# Mutations in an antibody Fv designed against UPF0434 protein GCM10011489_32860

The target is UPF0434 protein GCM10011489_32860 from Actinomycetes.

Target sequence: MSQVDGQQLDERLRELLVCPQDLGPLLYVGDQLYNPRLRVAYRVDADGIPVMLINEARPVDDSEHDALLARAAATKP

Starting Fv, numbered sequentially along each chain: VH: QVQLVQSGAEVKKPGASVKVSCKASGYTLTKDYINWMRQAPGQGLEWMGWIYAILRITTYADKFQGRVTFTLDTSISTAYMELSRLRSDDTAVYYCAREWNRPSGSLAYWGQGTLVTVSS VL: DVVMTQSPLSLPVTLGQPASISCRSSQSVLLVTGYTGLHWYLQKPGQSPQLLIYLASNRASGVPDRFSGSGSGTDFTLKISRVEAEDVGVYYCMQGLHNPDTFGQGTKLEIK

Predicted starting complex, target first:
């Protein structure tokens, strides 16, 4: 069993993940996978496993939306 | 004033490709979802997919997966839809639309439409 | 795919009278956050569709207050309290929550 970074989502997996609701792209910011279209976020647990359940999504308000977009832009190379 | 202006009508043969442009004025393309729809003559509306302009990430309806490509040229504020391997039932008016940037999925601004005729 | 079924498909109305259009979705269009992903568009003759009602009940900017939307879950209604000549066209409901986005068949409103 290969060693995987248990605290961060694998980069290749990030490219394959889509929102379970609208199948749209997700922004990986901190410990969250964020759908800016629907303004819902899915957590990534301490083991780096995304919790991609529609009923476990949390709403994101306007101020957190702006913060998440800003953080996503700042982490680009 | 927000406007989406599309390229002119096209006539194509079966098997060809078409590329429709959608130029935005009055706002910057980089913050929104640009959706593409089509409407066959005398018929209703059909969603084809959208592109998230900030990241240039696309979502296509399964029916069009493998035949459609959405792209952007932000230097001229223009989105493109290219549909390949055309057949006669692809004859339709093609629309681009800007999705409202609130979490609604509603299509607030529409281009004027581009008629694509595929004749055998 | 979520099927959106409109009724009626043809709606002749006398000027000044009310009109009502039904839209039923084959699945719930309620997001876990409480948003209802149901929208209404009007396509006037020779024009592109224009947004009329979003999130089931909110009027888009510039839409007269004689238009109202209501409904929940899978059953939705668009009402026009007094039909005017400029209301002629085809009305579409649309869900934007499930992939693919889907439209109803359209309801053609015309003055009789």
């Amino acid at each position: 069993m290969s060693q995987v970074d248990g605290q961060q989502l694998d980069e290749r997996l990030r490219e394959l993940l889509v929102c379970p609701q609208d199948l749209g792209p997700l922004l990986y910011v901190g410990d969250q996978l964020y759908n800016p279209r629907l303004r819902v976020a899915y957590r990534v647990d301490a083991d780096g496993i995304p919790v991609m359940l529609i009923n476990e999504a949390r709403p994101v308000d306007d101020s957190e939306h702006d913060a998440l977009l800003a953080r996503a832009a700042a982490t680009k190379p | 004033q927000v406007q989406l202006v599309q390229s002119g009508a096209e006539v194509k043969k079966p098997g060809a490709s078409v590329k429709v442009s959608c130029k935005a004025s009055g706002y910057t393309l980089t913050k929104d979802y640009i959706n593409w729809m089509r409407q066959a003559p005398g018929q209703g509306l059909e969603w084809m997919g959208w592109i998230y302009a900030i990241l240039r990430i696309t979502t296509y309806a399964d029916k069009f997966q493998g035949r459609v490509t959405f792209t952007l040229d932000t230097s001229i504020s223009t989105a493109y839809m290219e549909l390949s391997r055309l057949r006669s039932d692809d004859t339709a008016v093609y629309y681009c639309a800007r999705e409202w940037n609130r979490p609604s999925g509603s299509l607030a601004y529409w281009g004027q439409g581009t008629l694509v005729t595929v004749s055998s | 795919d979520v099927v959106m079924t409109q009724s009626p498909l043809s709606l002749p109305v006398t000027l000044g009278q009310p009109a009502s259009i039904s839209c039923r979705s084959s699945q719930s269009v309620l997001l876990v956050t409480g948003y209802t992903g149901l929208h209404w568009y009007l396509q006037k003759p020779g024009q592109s569709p224009q947004l009329l009602i979003y999130l089931a009940s909110n009027r888009a900017s510039g839409v007269p207050d004689r238009f109202s939307g209501s409904g929940s879950g899978t059953d939705f209604t668009l009402k026009i309290s007094r039909v005017e000549a400029e209301d002629v066209g085809v009305y579409y409901c649309m869900q934007g929550l499930h992939n693919p986005d889907t439209f109803g068949q359209g309801t053609k409103l015309e003055i009789k």

All structures and binding outcomes described here are computed, and none has been measured experimentally.

## Heavy-chain Tyr52Gly+Ile54Leu+Arg102Ser

Heavy-chain Tyr52Gly+Ile54Leu+Arg102Ser is expected to weaken binding greatly relative to the starting design, which remains the incumbent. In the original CDR-H2, Tyr52 rests on target Pro36 and Ile54 grazes target Lys76. Arg102 in CDR-H3 forms a salt bridge with target Asp62 but lies near the like-charged target Arg39. The candidate cannot be placed reliably, so lost aromatic packing is only a possible cause.

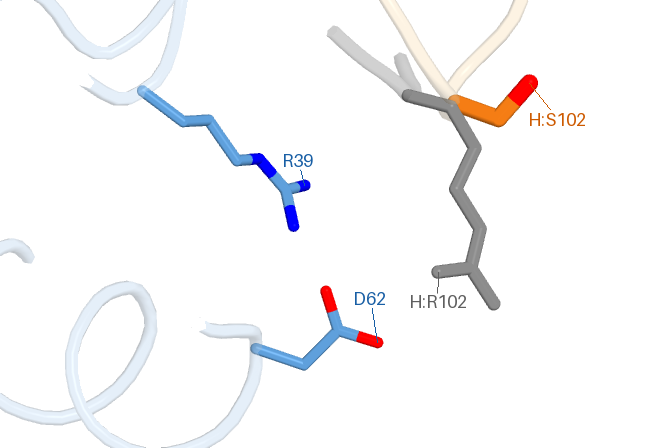
Heavy-chain Arg102Ser is overlaid on the incumbent's pose, with the old side chain gray, the new one orange, and target Arg39 and Asp62 blue. In every panel, a dashed line is a polar contact in that particular model; the text goes by what most predictions agree on, which may be fewer bonds.

## Heavy-chain Glu99His + light-chain Asn99Tyr+Asp101Ser

Given heavy-chain Glu99His + light-chain Asn99Tyr+Asp101Ser, predicted binding drops sharply. The incumbent's heavy-chain Glu99, in CDR-H3, forms a salt bridge with target Arg37. In CDR-L3, Asn99 hydrogen-bonds to the target's Asp22 backbone and touches its Leu23, while light-chain Asp101 lies at the edge of target Arg37. No dependable pose emerges, but removing acidic groups around this arginine plausibly leaves its charge poorly compensated.

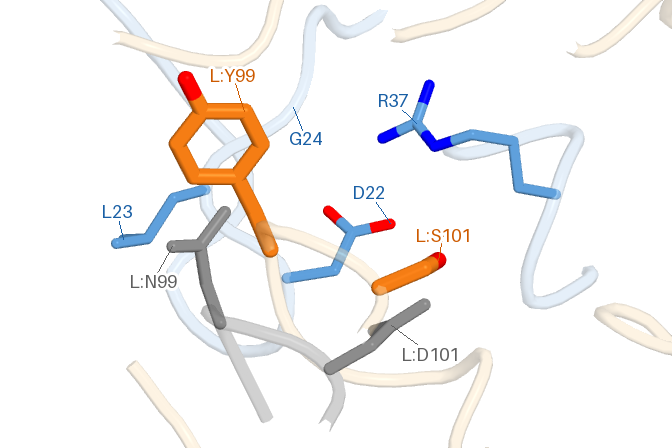
Light-chain Asn99Tyr+Asp101Ser is shown with target Asp22, Leu23, Gly24 and Arg37.

## Heavy-chain Tyr33Arg+Glu99Ser + light-chain Val32Leu

Modelled binding strength for heavy-chain Tyr33Arg+Glu99Ser + light-chain Val32Leu seems lower than for the incumbent. Tyr33 in CDR-H1 originally lies against target Arg37 and hydrogen-bonds to its backbone, and Val32 in CDR-L1 contacts target Ala57. The new geometry is uncertain. Removing the Glu99 carboxylate from the heavy chain while adding a positive charge probably suits target Arg37 poorly.

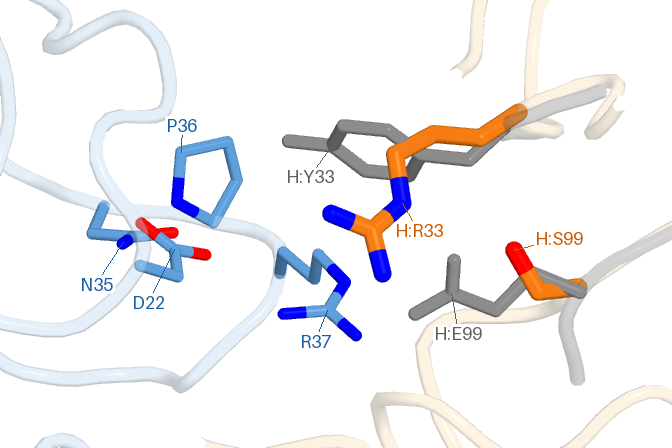
Heavy-chain Tyr33Arg+Glu99Ser is overlaid on the incumbent's pose beside target Asp22, Asn35, Pro36 and Arg37.

## Light-chain Leu31Tyr+Val32Trp+Gly96Trp

Following light-chain Leu31Tyr+Val32Trp+Gly96Trp, the target is predicted to be bound far worse than by the incumbent. In CDR-L1, Leu31 originally sits against target Gln21 and Val40, and Val32 against target Ala57. The backbone of Gly96 in CDR-L3 hydrogen-bonds to target Arg37. The large aromatics may crowd this surface, although there is no trustworthy pose to confirm it.

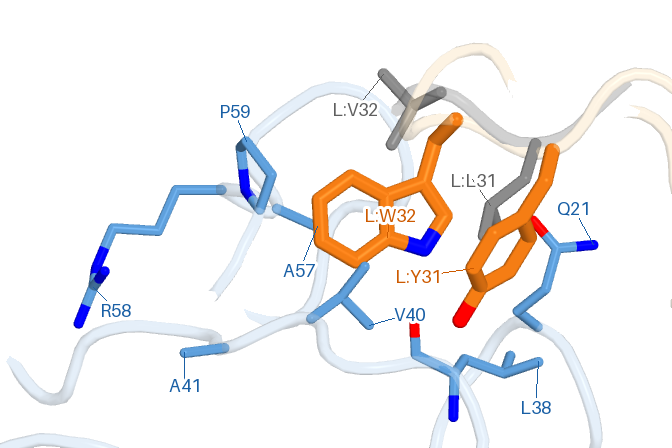
Light-chain Leu31Tyr+Val32Trp is overlaid on the incumbent's pose near target Gln21, Leu38, Val40 and Ala57.

## Heavy-chain Trp50Leu+Arg102Trp + light-chain Leu97Asn

Heavy-chain Trp50Leu+Arg102Trp + light-chain Leu97Asn is expected to weaken binding. Trp50 in CDR-H2 originally covers target Gly24, Pro25 and Arg37, and Leu97 in CDR-L3 meets target Gln21 and Leu38. Both replacements offer less nonpolar surface, and heavy-chain Trp102 cannot form a salt bridge with target Asp62. The candidate's pose is unresolved, and the contributions cannot be separated.

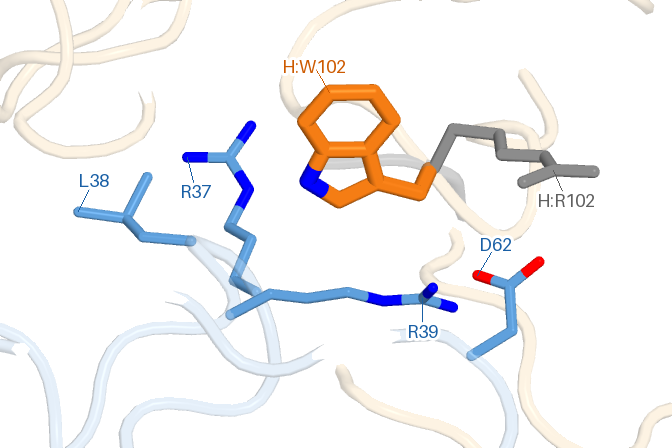
Heavy-chain Arg102Trp is shown with target Arg37, Leu38, Arg39 and Asp62.

## Light-chain Leu31Ala+Thr33Trp+Gly96Tyr

With light-chain Leu31Ala+Thr33Trp+Gly96Tyr, computed binding falls steeply. Alanine removes most of the side chain that meets target Gln21 and Val40, while tryptophan replaces a compact CDR-L1 threonine against target Pro59. Tyrosine again brings bulk to light-chain position 96, beside target Arg37. Both lost packing and crowding are plausible, but the complex cannot be modelled with confidence.

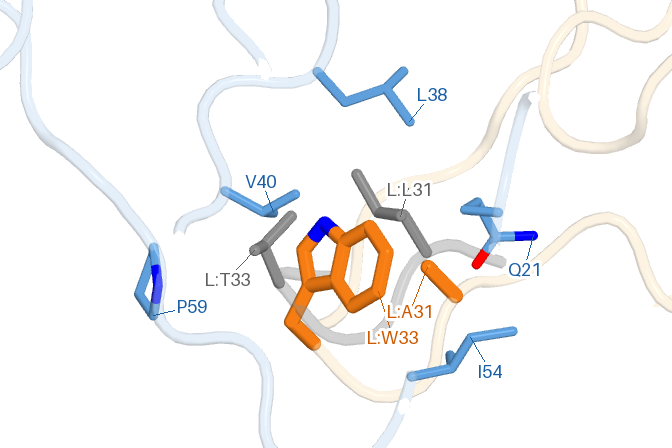
Light-chain Leu31Ala+Thr33Trp is overlaid on the incumbent's pose near target Gln21, Leu38, Val40, Ile54 and Pro59.

## Heavy-chain Gly105Leu + light-chain Leu31Phe+Gly96Ser

Predicted binding strength for heavy-chain Gly105Leu + light-chain Leu31Phe+Gly96Ser is higher than for the incumbent, and the mutations are carried forward. Where glycine scarcely reaches target Arg37, Leu105 in CDR-H3 packs against target Arg37 and Leu38. Light-chain Phe31 keeps target Gln21 and Val40 and adds Leu38, while light-chain Ser96 preserves the backbone hydrogen bond to target Arg37.

Nearby, light-chain Val32 gains contact with target Ile54, and light-chain Leu97 exchanges packing on target Leu38 for a backbone hydrogen bond to target Gln21. Fuller nonpolar coverage of the target's Arg37–Leu38 loop may explain the gain.

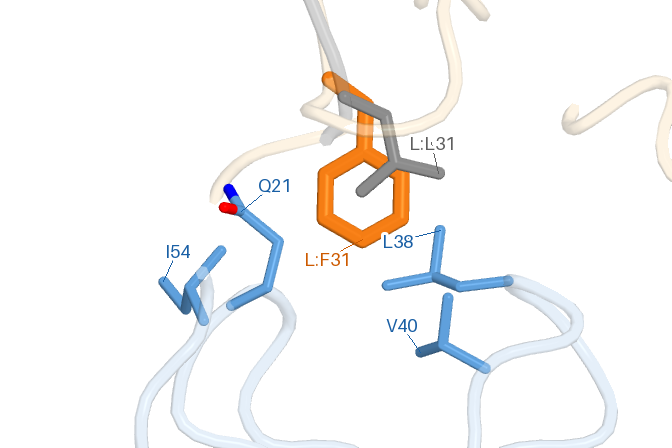
Light-chain Leu31Phe is shown with target Gln21, Leu38, Val40 and Ile54.

## Heavy-chain Arg56Tyr+Leu105Val + light-chain Ser96Gly

After heavy-chain Arg56Tyr+Leu105Val + light-chain Ser96Gly, the target is expected to be bound worse than by the incumbent. Position 56 in CDR-H2 makes no stable target contact in either form, and light-chain position 96 keeps its backbone hydrogen bond. The shorter heavy-chain Val105 retains target Arg37 but loses Leu38, suggesting that leucine's reach is useful here.

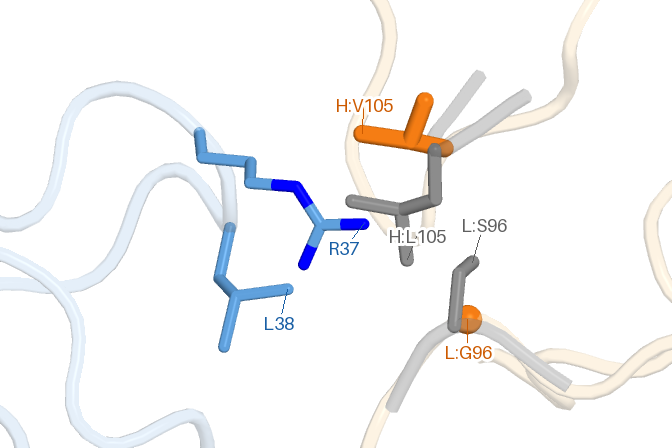
Heavy-chain Leu105Val and light-chain Ser96Gly are shown with target Arg37 and Leu38.

## Heavy-chain Ile54Leu+Ile57Leu+Asn101Ser

Heavy-chain Ile54Leu+Ile57Leu+Asn101Ser is predicted to strengthen binding, and the candidate becomes the incumbent. In CDR-H2, Leu54 and Leu57 touch target Leu69 and Pro25, respectively, just as the isoleucines do. Position 101 in CDR-H3 remains peripheral, and heavy-chain Leu55 gains contact with target Lys76. A subtle improvement in fit is possible, but the contacts give no clear explanation.

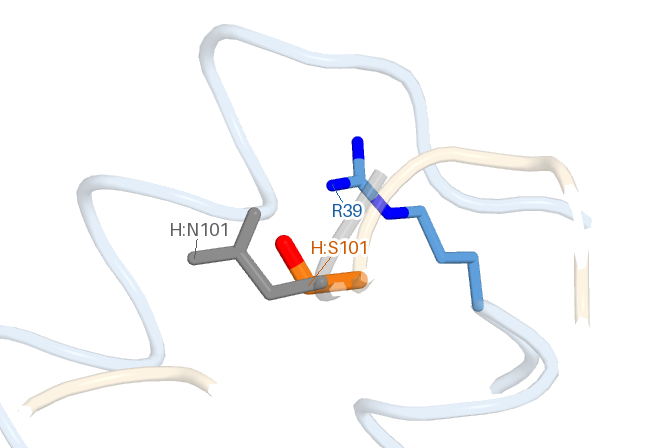
Heavy-chain Asn101Ser is shown with target Arg39.

## Heavy-chain Arg102Pro + light-chain Gly37Gln+Asp101Leu

Given heavy-chain Arg102Pro + light-chain Gly37Gln+Asp101Leu, modelled binding rises, and the mutations are retained. Proline keeps the packing against target Arg39 and removes the neighboring positive charge, at the cost of the salt bridge to target Asp62. Gln37 in CDR-L1 newly grazes target Leu38, light-chain position 101 stays marginal to target Arg37, and heavy-chain Leu105 loses target Leu38.

Relief of repulsion may contribute, as may a stiffer CDR-H3. Serine and tryptophan also remove this charge yet occur in poorer candidates, so either proline's shape or the accompanying mutations presumably matter.

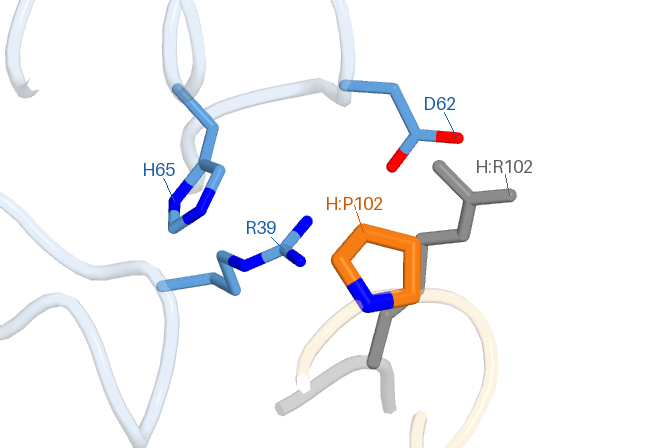
Heavy-chain Arg102Pro is shown with target Arg39, Asp62 and His65.

## Heavy-chain Lys31Ile+Tyr52Trp + light-chain Ser96Glu

Computed binding strength for heavy-chain Lys31Ile+Tyr52Trp + light-chain Ser96Glu appears far lower than for the incumbent. Ile31 in CDR-H1 gains only a glancing contact with target Leu69, and heavy-chain Trp52 covers target Pro25, Leu27 and Pro36 as tyrosine does. Light-chain Glu96 forms a salt bridge with target Arg37, but heavy-chain Glu99 loses its own bridge and packing there. Heavy-chain Leu55 also loses target Leu27. The new carboxylate may displace a more favorable partner for the arginine.

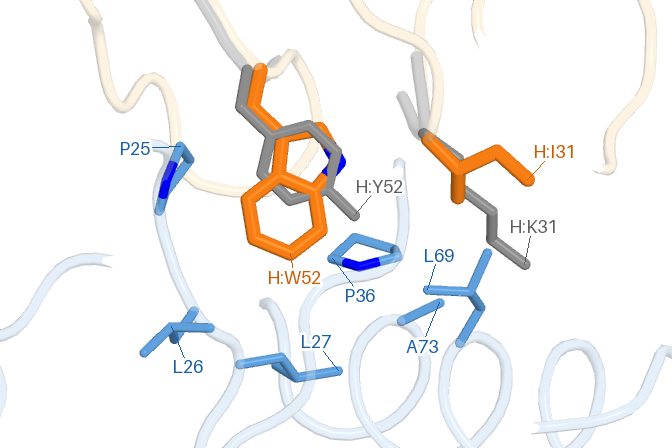
Heavy-chain Lys31Ile+Tyr52Trp is shown with target Pro25, Leu27, Pro36 and Leu69.

## Heavy-chain Leu29Phe+Trp100Leu + light-chain Asn99Gly

Following heavy-chain Leu29Phe+Trp100Leu + light-chain Asn99Gly, the target is predicted to be bound better, making this candidate the incumbent. The heavy-chain positions, in CDR-H1 and CDR-H3, have no persistent target contact before or after. Light-chain Gly99 gives up asparagine's contacts with target Asp22 and Leu23 and hydrogen-bonds, backbone to backbone, with target Gln21.

Light-chain Leu97 loses its own hydrogen bond to that glutamine, while heavy-chain Pro102 gains target Leu38. Glycine may let CDR-L3 settle more comfortably, although indirect heavy-chain effects cannot be excluded.

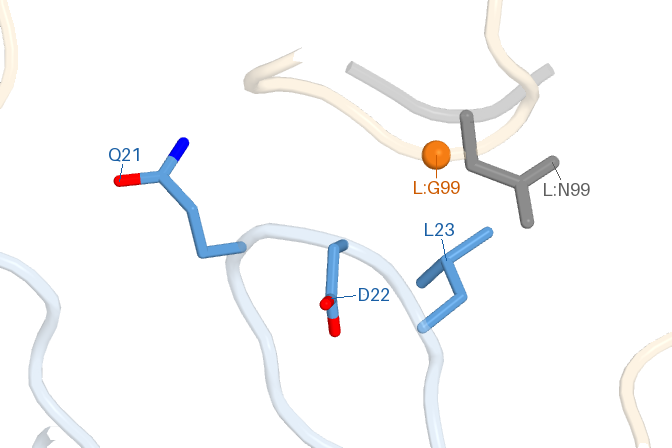
Light-chain Asn99Gly is shown with target Gln21, Asp22 and Leu23.

## Heavy-chain Thr59Tyr + light-chain Leu97Lys+Gly99His

Heavy-chain Thr59Tyr + light-chain Leu97Lys+Gly99His is expected to weaken binding severely. Tyr59 in CDR-H2 gains packing on target Pro25, and light-chain His99 contacts target Asp22, Leu23, Gly24 and Arg37. However, its backbone hydrogen bond moves from target Gln21 to Asp22, and light-chain Lys97 loses leucine's packing on that glutamine. Heavy-chain Trp50 shifts from target Asp22 and Arg37 to Pro25, which heavy-chain Leu57 releases. The new contacts apparently fail to compensate for those displaced.

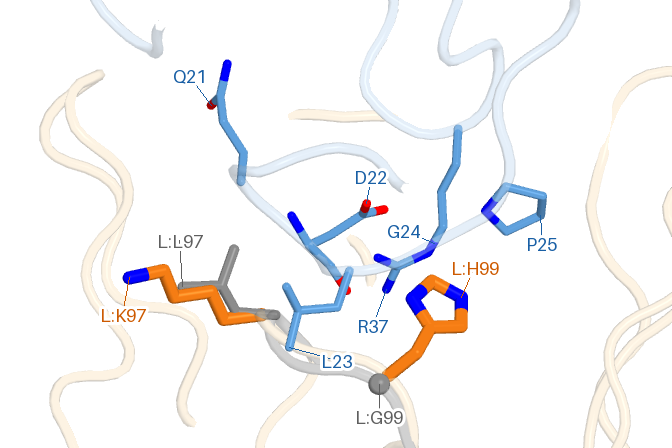
Light-chain Leu97Lys+Gly99His is shown near target Gln21, Asp22, Leu23 and Arg37, with the incumbent overlaid on the candidate's pose.

## Heavy-chain Glu99Leu + light-chain His98Lys+Gly99Asn

With heavy-chain Glu99Leu + light-chain His98Lys+Gly99Asn, predicted binding drops far below the incumbent's. Leucine still lies against target Arg37 but cannot pair with its charge. In CDR-L3, Lys98 loses histidine's hydrogen bond to target Gln21, and Asn99 bonds to the backbone of target Asp22 instead of Gln21. Losses at both target Arg37 and Gln21 are likely contributors.

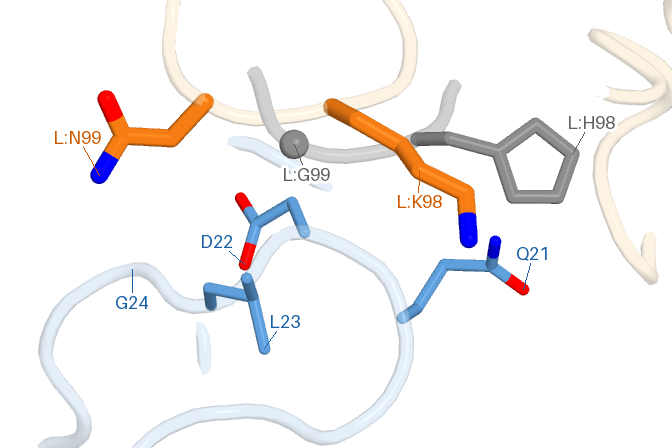
Light-chain His98Lys+Gly99Asn is shown with target Gln21, Asp22, Leu23 and Gly24.

## Heavy-chain Trp50Glu+Leu55Gly+Leu57Ile

Modelled binding strength for heavy-chain Trp50Glu+Leu55Gly+Leu57Ile seems about level with the incumbent, which is kept. Within CDR-H2, Glu50 trades packing on target Asp22 and Arg37 for a salt bridge to that arginine. Heavy-chain Gly55 loses target Leu27, but heavy-chain Ile57 picks it up alongside target Pro25. Heavy-chain Tyr52 gains target His65 and Leu69, while light-chain Gly99 loses its bond to target Gln21. These gains and losses may roughly cancel.

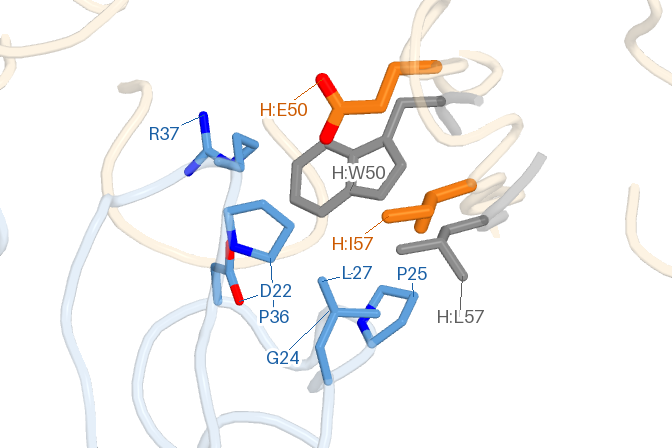
Heavy-chain Trp50Glu+Leu57Ile is shown with target Asp22, Pro25, Leu27 and Arg37.

## Heavy-chain Ala108Asp + light-chain Ala56Val+Asn58Lys

After heavy-chain Ala108Asp + light-chain Ala56Val+Asn58Lys, the target is expected to be bound about as well as by the incumbent, and the mutations are not adopted. These CDR-H3 and CDR-L2 positions make no sustained target contact in either design, which probably explains why the added charges matter little.

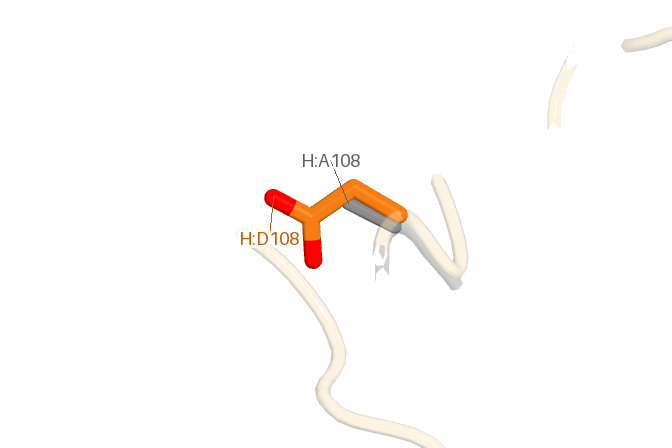
Heavy-chain Ala108Asp is shown with no target residue near enough to draw.

## Heavy-chain Tyr52Arg+Leu55Val+Leu57Met

Heavy-chain Tyr52Arg+Leu55Val+Leu57Met is predicted to weaken binding greatly. In the incumbent, these CDR-H2 residues rest on target Pro36, Leu27 and Pro25, respectively. The candidate yields no reliable pose, but a new charge and reshaped aliphatic side chains plausibly fit this nonpolar patch poorly.

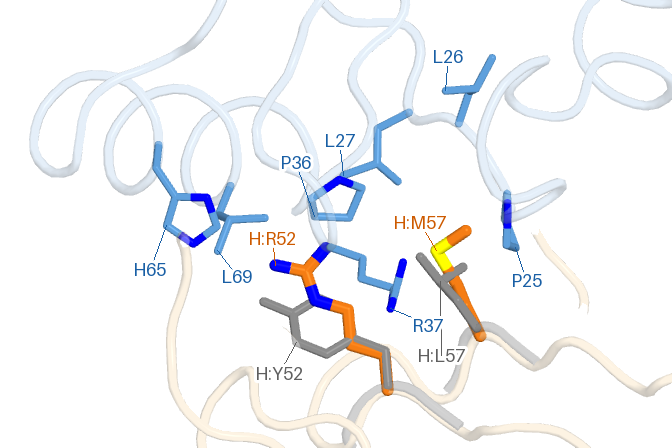
Heavy-chain Tyr52Arg+Leu57Met is overlaid on the incumbent's pose near target Pro25, Leu27, Pro36 and Arg37.

## Final design

The best design overall is the incumbent established by heavy-chain Leu29Phe+Trp100Leu + light-chain Asn99Gly. It also carries heavy-chain Ile54Leu+Ile57Leu+Asn101Ser+Arg102Pro+Gly105Leu and light-chain Leu31Phe+Gly37Gln+Gly96Ser+Asp101Leu. Its interface is modelled confidently, and its predicted binding is far better than that of the starting design.

Final sequence: VH: QVQLVQSGAEVKKPGASVKVSCKASGYTFTKDYINWMRQAPGQGLEWMGWIYALLRLTTYADKFQGRVTFTLDTSISTAYMELSRLRSDDTAVYYCARELSPPSLSLAYWGQGTLVTVSS VL: DVVMTQSPLSLPVTLGQPASISCRSSQSVLFVTGYTQLHWYLQKPGQSPQLLIYLASNRASGVPDRFSGSGSGTDFTLKISRVEAEDVGVYYCMQSLHGPLTFGQGTKLEIK

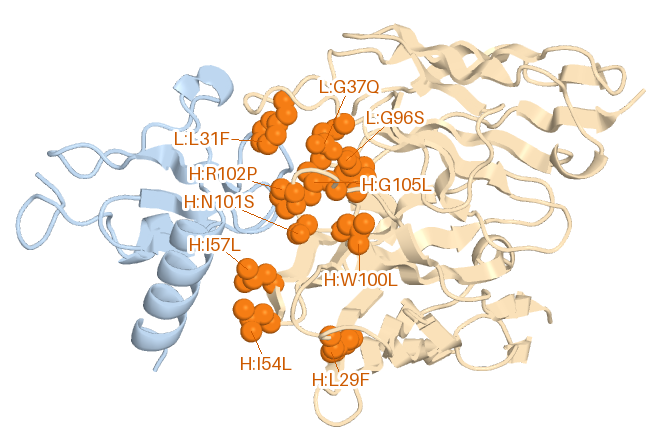
The final complex is shown with the target pale blue, the binder pale orange, and side chains that differ from the start as orange spheres.

## What the predictions favor

Because every candidate combines mutations, preferences at single positions are inferences. The predictions center on target Arg37, favoring a salt bridge from heavy-chain Glu99, packing from heavy-chain Tyr33 and Leu105, and a backbone hydrogen bond from a small residue at light-chain position 96. Heavy-chain Trp50 also covers this arginine, although glutamate is tolerated there in one combination.

Around this center, they favor nonpolar side chains: light-chain Phe31 against target Leu38 and Val40, heavy-chain Pro102 against target Leu38 and Arg39, and the heavy-chain Tyr52 ring with aliphatic neighbors over target Pro25, Leu27 and Pro36. Target Gln21 is best served by packing from light-chain Phe31 and Leu97, with hydrogen bonds from light-chain His98 and the Gly99 backbone.

The predictions disfavor candidates that replace heavy-chain Glu99 or Tyr52, place an aromatic or acidic residue at light-chain position 96, or put polar side chains in place of light-chain Leu97. They also argue against adding contacts at the expense of the existing arrangement around target Arg37 and Gln21.